Biochemist: The target is a bacterial group 1 truncated hemoglobin, a compact heme protein, and the binder is a nanobody.

Target: MAEQTLYERLGGTYGIGGAVDVLVDRLFANVSVNANEGVHAHHGDPANAPGYKFLVTAWTIEATGGPKCYPGQDMTKAHDQLAITSDQFDAVAFEIAATLNFLGVPGPEHREFMEIIESYRSQVVQA

Starting nanobody: QVQLQESGGGLVQPGGSLRLSCAASGTVFRYTDMGWYRQAPGKERELVASITMRGDTDYAESVEGRFTISRDNVKNTLYLQMNSLKPEDTAMYYCRDEYDGSWGQGTQVTVSS

Computed backbone of the complex, before any changes:
């Protein structure tokens, strides 16, 4: 039987878009995530939410094996001015994991997605 | 595939202490919530203690103040420190990955004089 991509198992574009919609709202409300001042500046303006949801959705589609559609900066460049610590990376990753659980994402898909997230730690963490 | 292996159980006198360990593999341990459960013969499996990936803990009323759950995200290990053990604590103890739903095989704790 042909194996589905993680993109397909997460419900493709519409499934990922819905999950990211929930995730970004939770990230914007998360006090630990907003403790970084550069991050807070982006999250503190609700006008940024639609663009951020679009970029995260597109990134997730591509990262999980869907179409190449992400138009933003690579993860290193996107974060190089933010001085993200490992603890701050953890705060975002924890919110992602909790959101997947809240949405009922099954264990295998949850684990596979969090492996992708963890693989980006070295590109994101600078401090 | 998540794999969980408990250890540290044994026979202990009332008032004694034991420390249970649960080694995790096949999972991104730091991103999951974990729990310790126990099951005495003829009873349902019950939650004893839980710890979130963020470190927030919760305890069953019957063990609060006596048991301490903790985790080591470097060693991918969950712990349960059990102090002031009572005969009522006699049970098979299991760890659980709360997001994956996987269980360990259990470790026996017997509190008897």
């Amino acid at each position: 039987m042909a194996e589905q991509t993680l993109y397909e198992r997460l419900g493709g574009t519409y499934g990922i878009g819905g999950a990211v919609d929930v995730l970004v709202d939770r990230l914007f409300a998360n006090v630990s995530v907003n403790a970084n001042e550069g991050v807070h500046a982006h999250h503190g303006d609700p006008a940024n939410a639609p663009g951020y949801k679009f970029l995260v959705t597109a990134w997730t589609i591509e990262a999980t094996g869907g179409p190449k559609c992400y138009p933003g900066q690579d993860m290193t460049k996107a974060h190089d001015q933010l001085a993200i610590t490992s603890d701050q990376f953890d705060a975002v990753a924890f919110e992602i994991a909790a959101t997947l659980n809240f949405l009922g994402v099954p264990g295998p898909e949850h684990r596979e997605f969090m492996e992708i997230i963890e693989s980006y730690r070295s590109q994101v963490v600078q401090a | 595939q998540v794999q969980l292996q408990e250890s540290g159980g044994g026979l202990v006198q009332p008032g004694g202490s034991l420390r249970l360990s649960c080694a995790a593999s096949g999972t991104v341990f730091r991103y999951t919530d974990m729990g310790w459960y126990r099951q005495a013969p003829g009873k349902e499996r019950e939650l004893v203690a839980s710890i979130t990936m963020r470190g927030d803990t919760d305890y069953a009323e019957s063990v609060e103040g006596r048991f301490t759950i903790s985790r080591d995200n470097v060693k991918n290990t969950l712990y349960l420190q059990m102090n002031s053990l009572k005969p009522e604590d006699t049970a098979m103890y299991y760890c659980r990955d709360e997001y994956d739903g996987s269980w360990g095989q259990g470790t026996q704790v017997t509190v008897s004089s």

Where does it sit?

Structural biologist: On a helical surface stretching from target D90 to R121, with nonpolar residues such as F94 and M114 among charged ones. Numbering is sequential along each chain, not by an antibody scheme. Every structure and effect here is computed by comparing predicted interfaces, and none is measured.

Biochemist: Each round edits the incumbent, the best design so far. What does T32D do in CDR1?

Structural biologist: Predicted affinity falls. Binder T32 has no steady target contact, and with aspartate the complex cannot be placed confidently. No lost contact explains this.

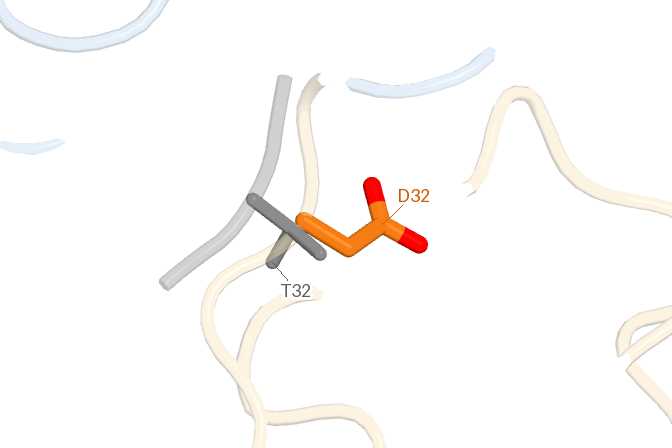
T32D, with no target residue near enough to draw; close-ups show old side chains in gray, new ones in orange and target residues in blue. In every panel, a dashed line is a polar contact in that particular model; some don't hold up in repeat predictions, and the text doesn't count them.

Biochemist: And R54Y, in CDR2?

Structural biologist: It is a far poorer predicted binder. The arginine rests against target F94 and forms a salt bridge with E95. Tyrosine cannot supply that charge, which may be why no reliable arrangement emerges.

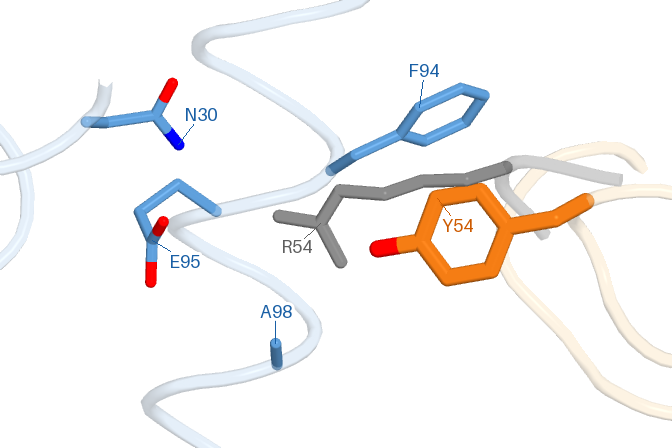
R54Y beside target F94, E95 and A98.

Biochemist: What about Y99K, in CDR3?

Structural biologist: Predicted affinity is about unchanged, so the incumbent stays. Tyrosine lies against target N101 and H110. Lysine hydrogen-bonds to N101 and the V105 backbone and touches G107 and H110. Binder Y31 loses its packing on E118, and M53 on F94, perhaps cancelling those gains.

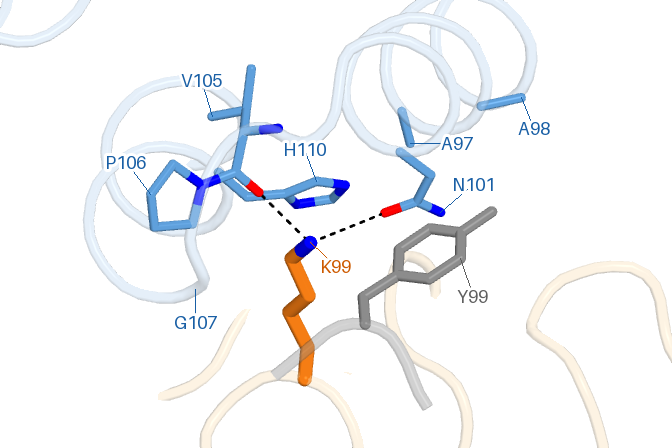
Y99K with target N101, V105, G107 and H110.

Biochemist: How does Y31L fare, in CDR1?

Structural biologist: It is predicted to diminish binding sharply. The tyrosine covers target A93, F94, M114 and E118 and hydrogen-bonds to E118 and R121. Leucine leaves the docking uncertain, plausibly because it offers neither a broad ring nor a hydrogen-bonding group.

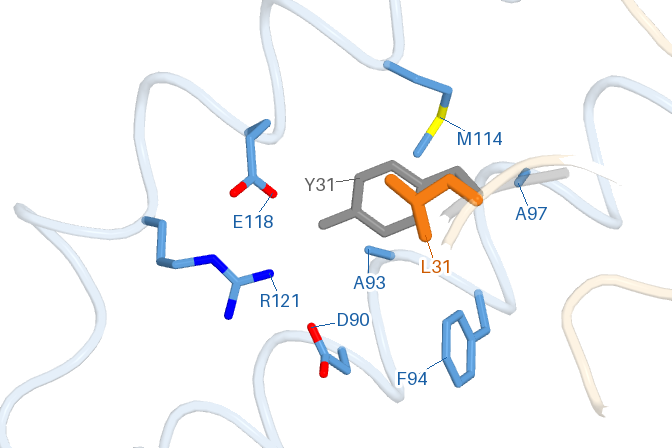
Y31L among target A93, F94, M114, E118 and R121.

Biochemist: And its neighbour, with R30I?

Structural biologist: Predicted affinity falls steeply. The arginine pairs with target D90, though it also sits near the like charge of R121. Isoleucine gives no dependable model, suggesting that the salt bridge outweighs the repulsion.

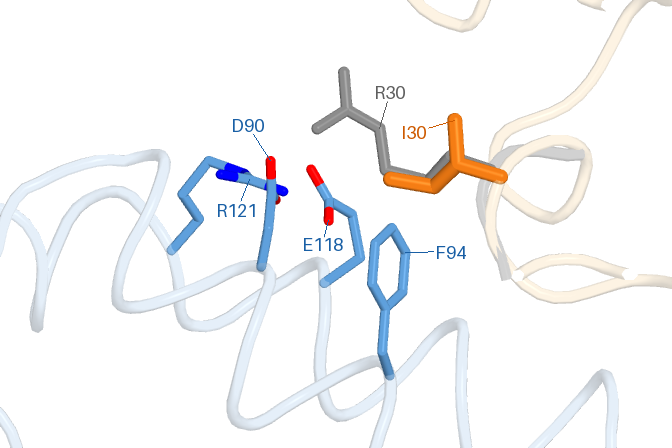
R30I near target D90 and R121.

Biochemist: What happens with R54W?

Structural biologist: This is expected to be a much weaker binder. Tryptophan might in principle cover target F94 as arginine does, but it cannot pair with E95, and its placement is unresolved. In this incumbent, a large ring seems no substitute for the charge.

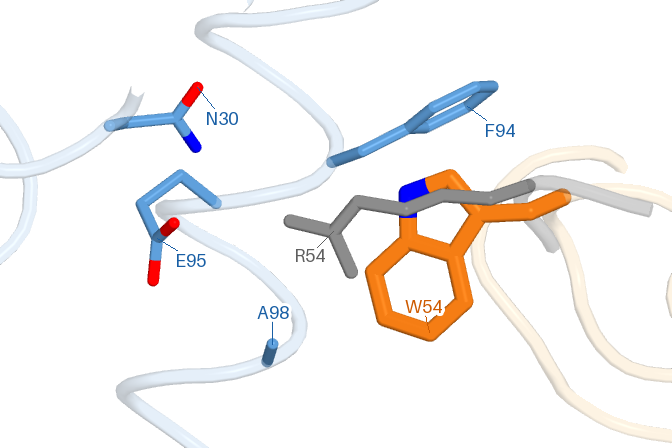
R54W beside target F94, E95 and A98.

Biochemist: Next door, M53T?

Structural biologist: Predicted affinity is far lower. Methionine lies across a nonpolar patch of target F94, A97 and A98. Threonine, short and branched, probably cannot reach across it, and the prediction settles on no clear complex.

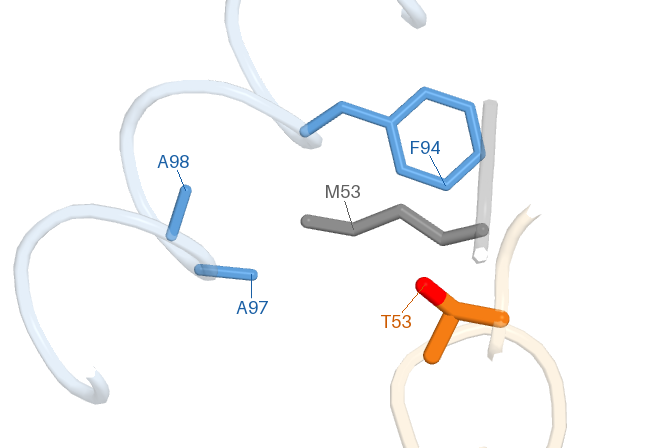
M53T facing target F94, A97 and A98.

Biochemist: What does D100T do in CDR3?

Structural biologist: It makes a poorer predicted binder. The aspartate forms a salt bridge with target R111, which neutral threonine cannot keep. That may be the cause, though the new structure is too uncertain to read.

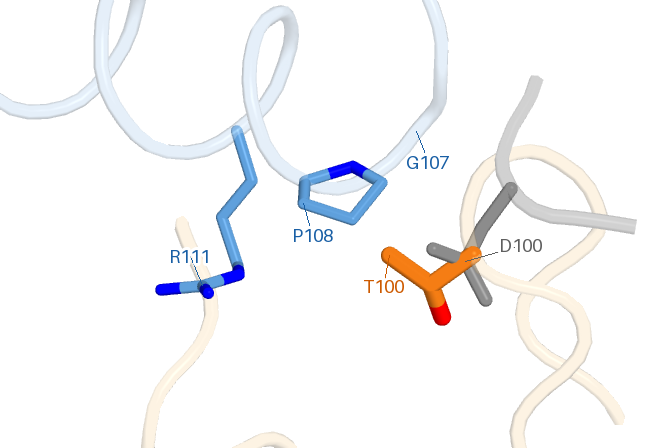
D100T near target G107, P108 and R111.

Biochemist: And G26N, in CDR1?

Structural biologist: Predicted affinity rises, and this becomes the incumbent. Glycine only grazes target R111, whereas asparagine has a side chain to lay against it. Binder V28, already on E115, now also meets R111 and M114. The added packing apparently outweighs losing Y31's packing on E118 and R54's salt bridge with E95.

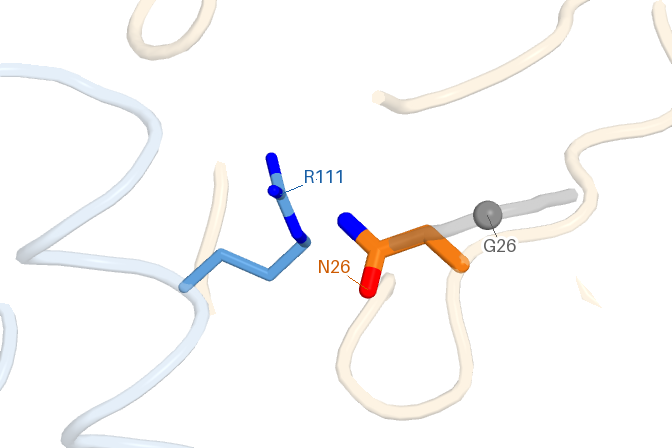
G26N next to target R111.

Biochemist: With N26 in place, what about V28P?

Structural biologist: Predicted affinity drops heavily. Valine nestles against target R111, M114 and E115, while proline yields no trustworthy docking. Its ring restricts the backbone and removes an amide hydrogen, so it may distort the loop.

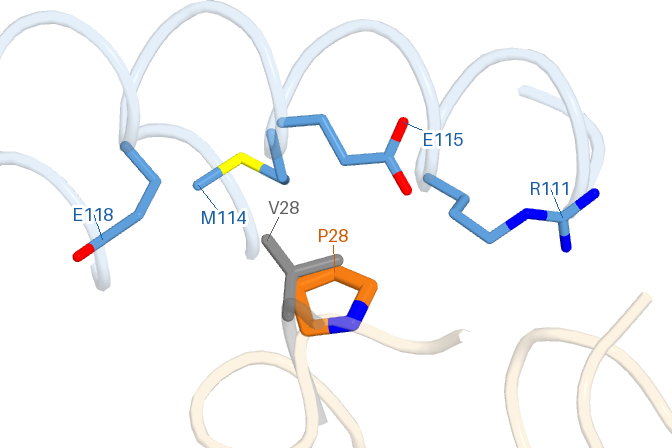
V28P with target R111, M114, E115 and E118.

Biochemist: How does Y99N come out?

Structural biologist: It is predicted to boost binding and is carried forward. The ring's packing on target N101 and H110 gives way to a hydrogen bond with N101. Binder D100 now touches G107, and Y31 regains its packing on E118 but loses its hydrogen bond to R121. Lysine also bonded to N101 without a net gain, so asparagine's compactness may be what helps.

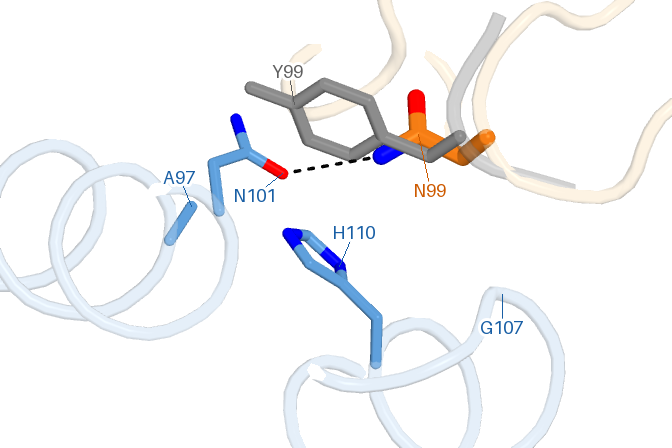
Y99N with target N101, G107 and H110.

Biochemist: What about R30K+Y31W?

Structural biologist: The pair is expected to be a weaker binder. Lysine keeps the salt bridge to target D90 and stays near R121. Tryptophan retains most of tyrosine's packing and a hydrogen bond to E118, but touches D90 instead of A97. Such similar contacts hardly explain the decline, and this round cannot separate the edits.

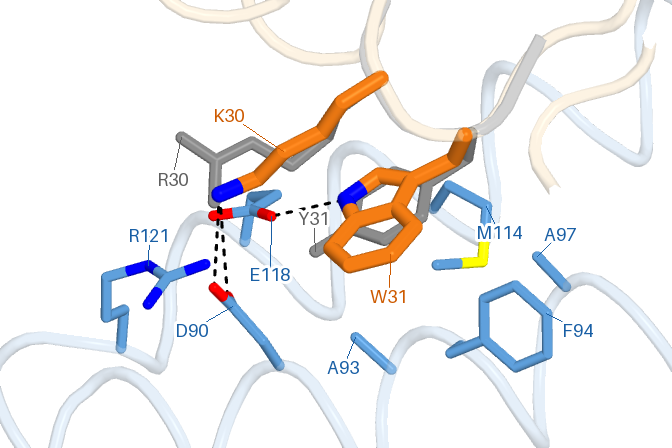
R30K+Y31W with target D90, F94, A97, M114, E118 and R121.

Biochemist: And D100E+G101K, in CDR3?

Structural biologist: This is a better predicted binder and the new incumbent. Glutamate keeps the salt bridge to target R111 and the contact with G107, and its longer chain also reaches P108. Binder position 101 has no steady target contact as glycine or lysine. The extra reach is a plausible cause, but neither edit is tested alone.

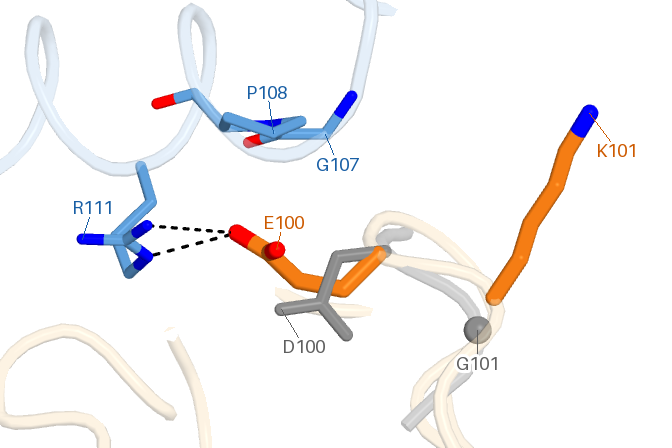
D100E+G101K near target G107, P108 and R111.

Biochemist: What does R30K+T32D do?

Structural biologist: Predicted affinity holds roughly level, and neither edit is kept. Lysine pairs with target E118 as well as D90, still close to R121, and aspartate just brushes H110. Binder R54 recovers its bridge to E95, while E100 slips off P108. The earlier cost of T32D is not evident with this partner and incumbent.

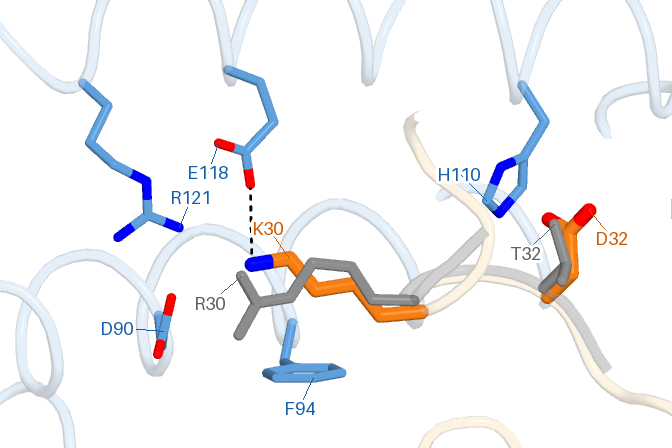
R30K+T32D with target D90, H110, E118 and R121.

Biochemist: How about Y31H+E100D?

Structural biologist: Predicted affinity is much lower. Histidine touches the same target residues as tyrosine and still hydrogen-bonds to E118. Aspartate holds R111 but loses G107 and P108. A smaller ring and a shorter acid may both fit less snugly, but their shares are unknown.

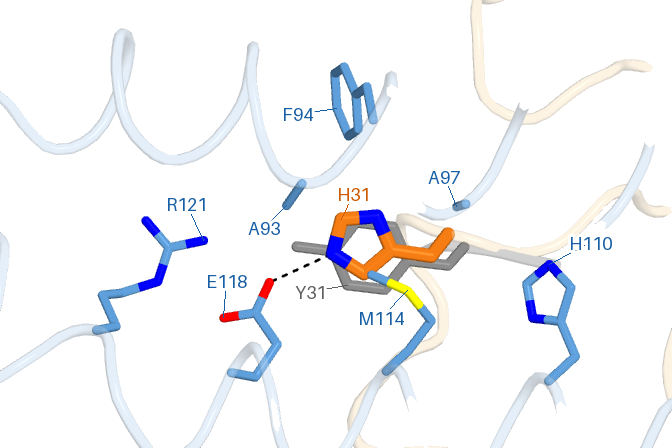
Y31H+E100D with target A93, F94, A97, M114 and E118.

Biochemist: And Y31K?

Structural biologist: It is predicted to diminish binding greatly, and no convincing complex forms. Lysine could in principle pair with target E118, but a thin, charged chain probably cannot replace tyrosine's ring over A93, F94, A97 and M114.

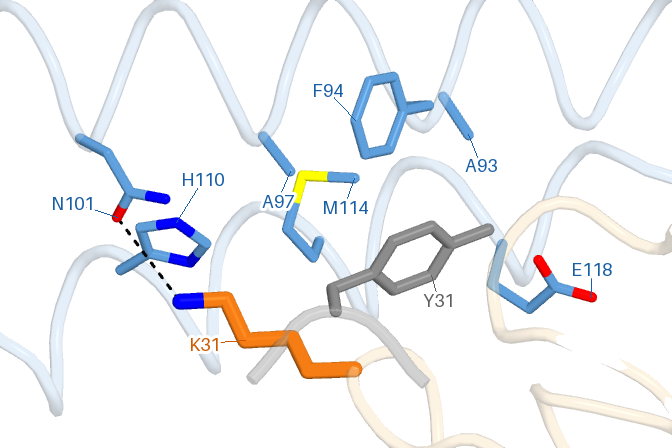
Y31K among target A93, F94, A97, M114 and E118.

Biochemist: What happens with M53V?

Structural biologist: The result is a far poorer predicted binder. Methionine rests on target A97 and A98, whereas valine only skims F94, A97 and N101. Binder N26 also loses R111, V28 loses E118 and E100 loses G107. With threonine faring similarly, nonpolar character alone seems insufficient without methionine's length and flexibility.

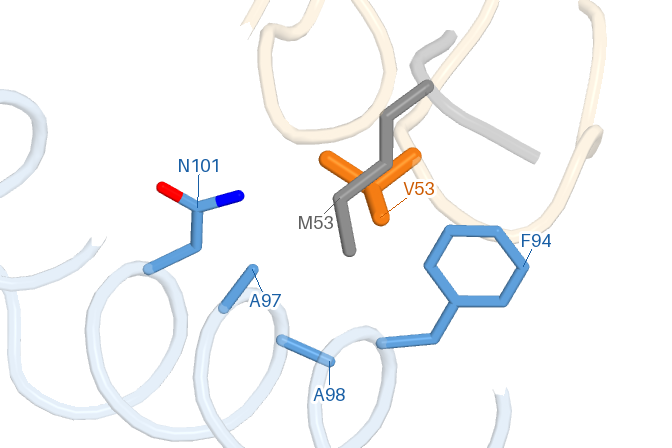
M53V facing target F94, A97, A98 and N101.

Biochemist: And T32D+R54F?

Structural biologist: Predicted affinity is essentially the same, so the incumbent stands. In it, R54 only grazes target F94, E95 and A98, while phenylalanine sits against F94 and A98. Aspartate brushes H110, and binder E100 loses P108. A ring may be tolerated now because there is no E95 salt bridge to lose, though the accompanying edit clouds that inference.

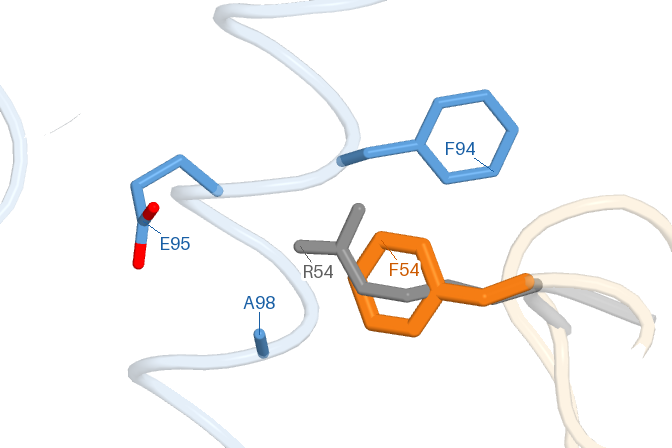
T32D+R54F with target F94, E95 and A98.

Biochemist: Which design comes out best overall?

Structural biologist: The one carrying G26N+Y99N+D100E+G101K. It is expected to be a far stronger binder than the start, although its modelled interface is only moderately confident.

Final nanobody: QVQLQESGGGLVQPGGSLRLSCAASNTVFRYTDMGWYRQAPGKERELVASITMRGDTDYAESVEGRFTISRDNVKNTLYLQMNSLKPEDTAMYYCRDENEKSWGQGTQVTVSS

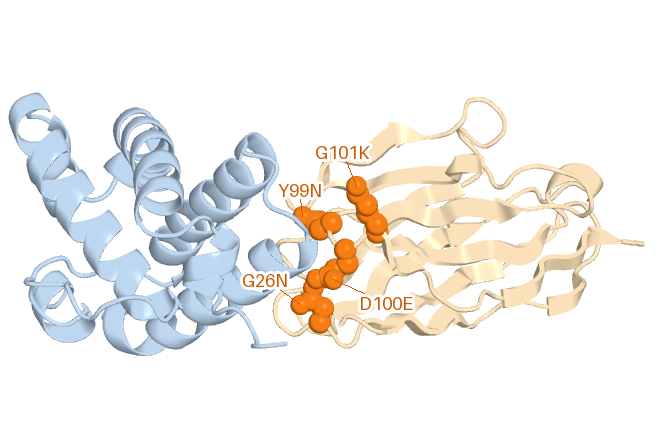
The final complex, with target in pale blue, binder in pale orange and changed side chains as orange spheres.

Biochemist: So what does this target want from a binder?

Structural biologist: The predictions favor tyrosine at binder position 31, covering target A93, F94, A97 and M114 and hydrogen-bonding to E118. Beside it they favor a long nonpolar side chain at 53, methionine, over A97 and A98, and valine at 28 against R111, M114, E115 and E118.

Around that core, they favor a positive charge at binder 30 for target D90, and an acid at 100 for R111, with glutamate, alongside binder K101, also reaching P108. Asparagine suits 26, where it lies on R111, and 99, where it hydrogen-bonds to target N101 while its backbone bonds to that of G107.

They disfavor replacing Y31, short branched residues at 53, proline at 28, neutral residues at 30 or 100, and large rings at 54 while that arginine pairs with target E95. Aspartate at 32 shows no predicted benefit.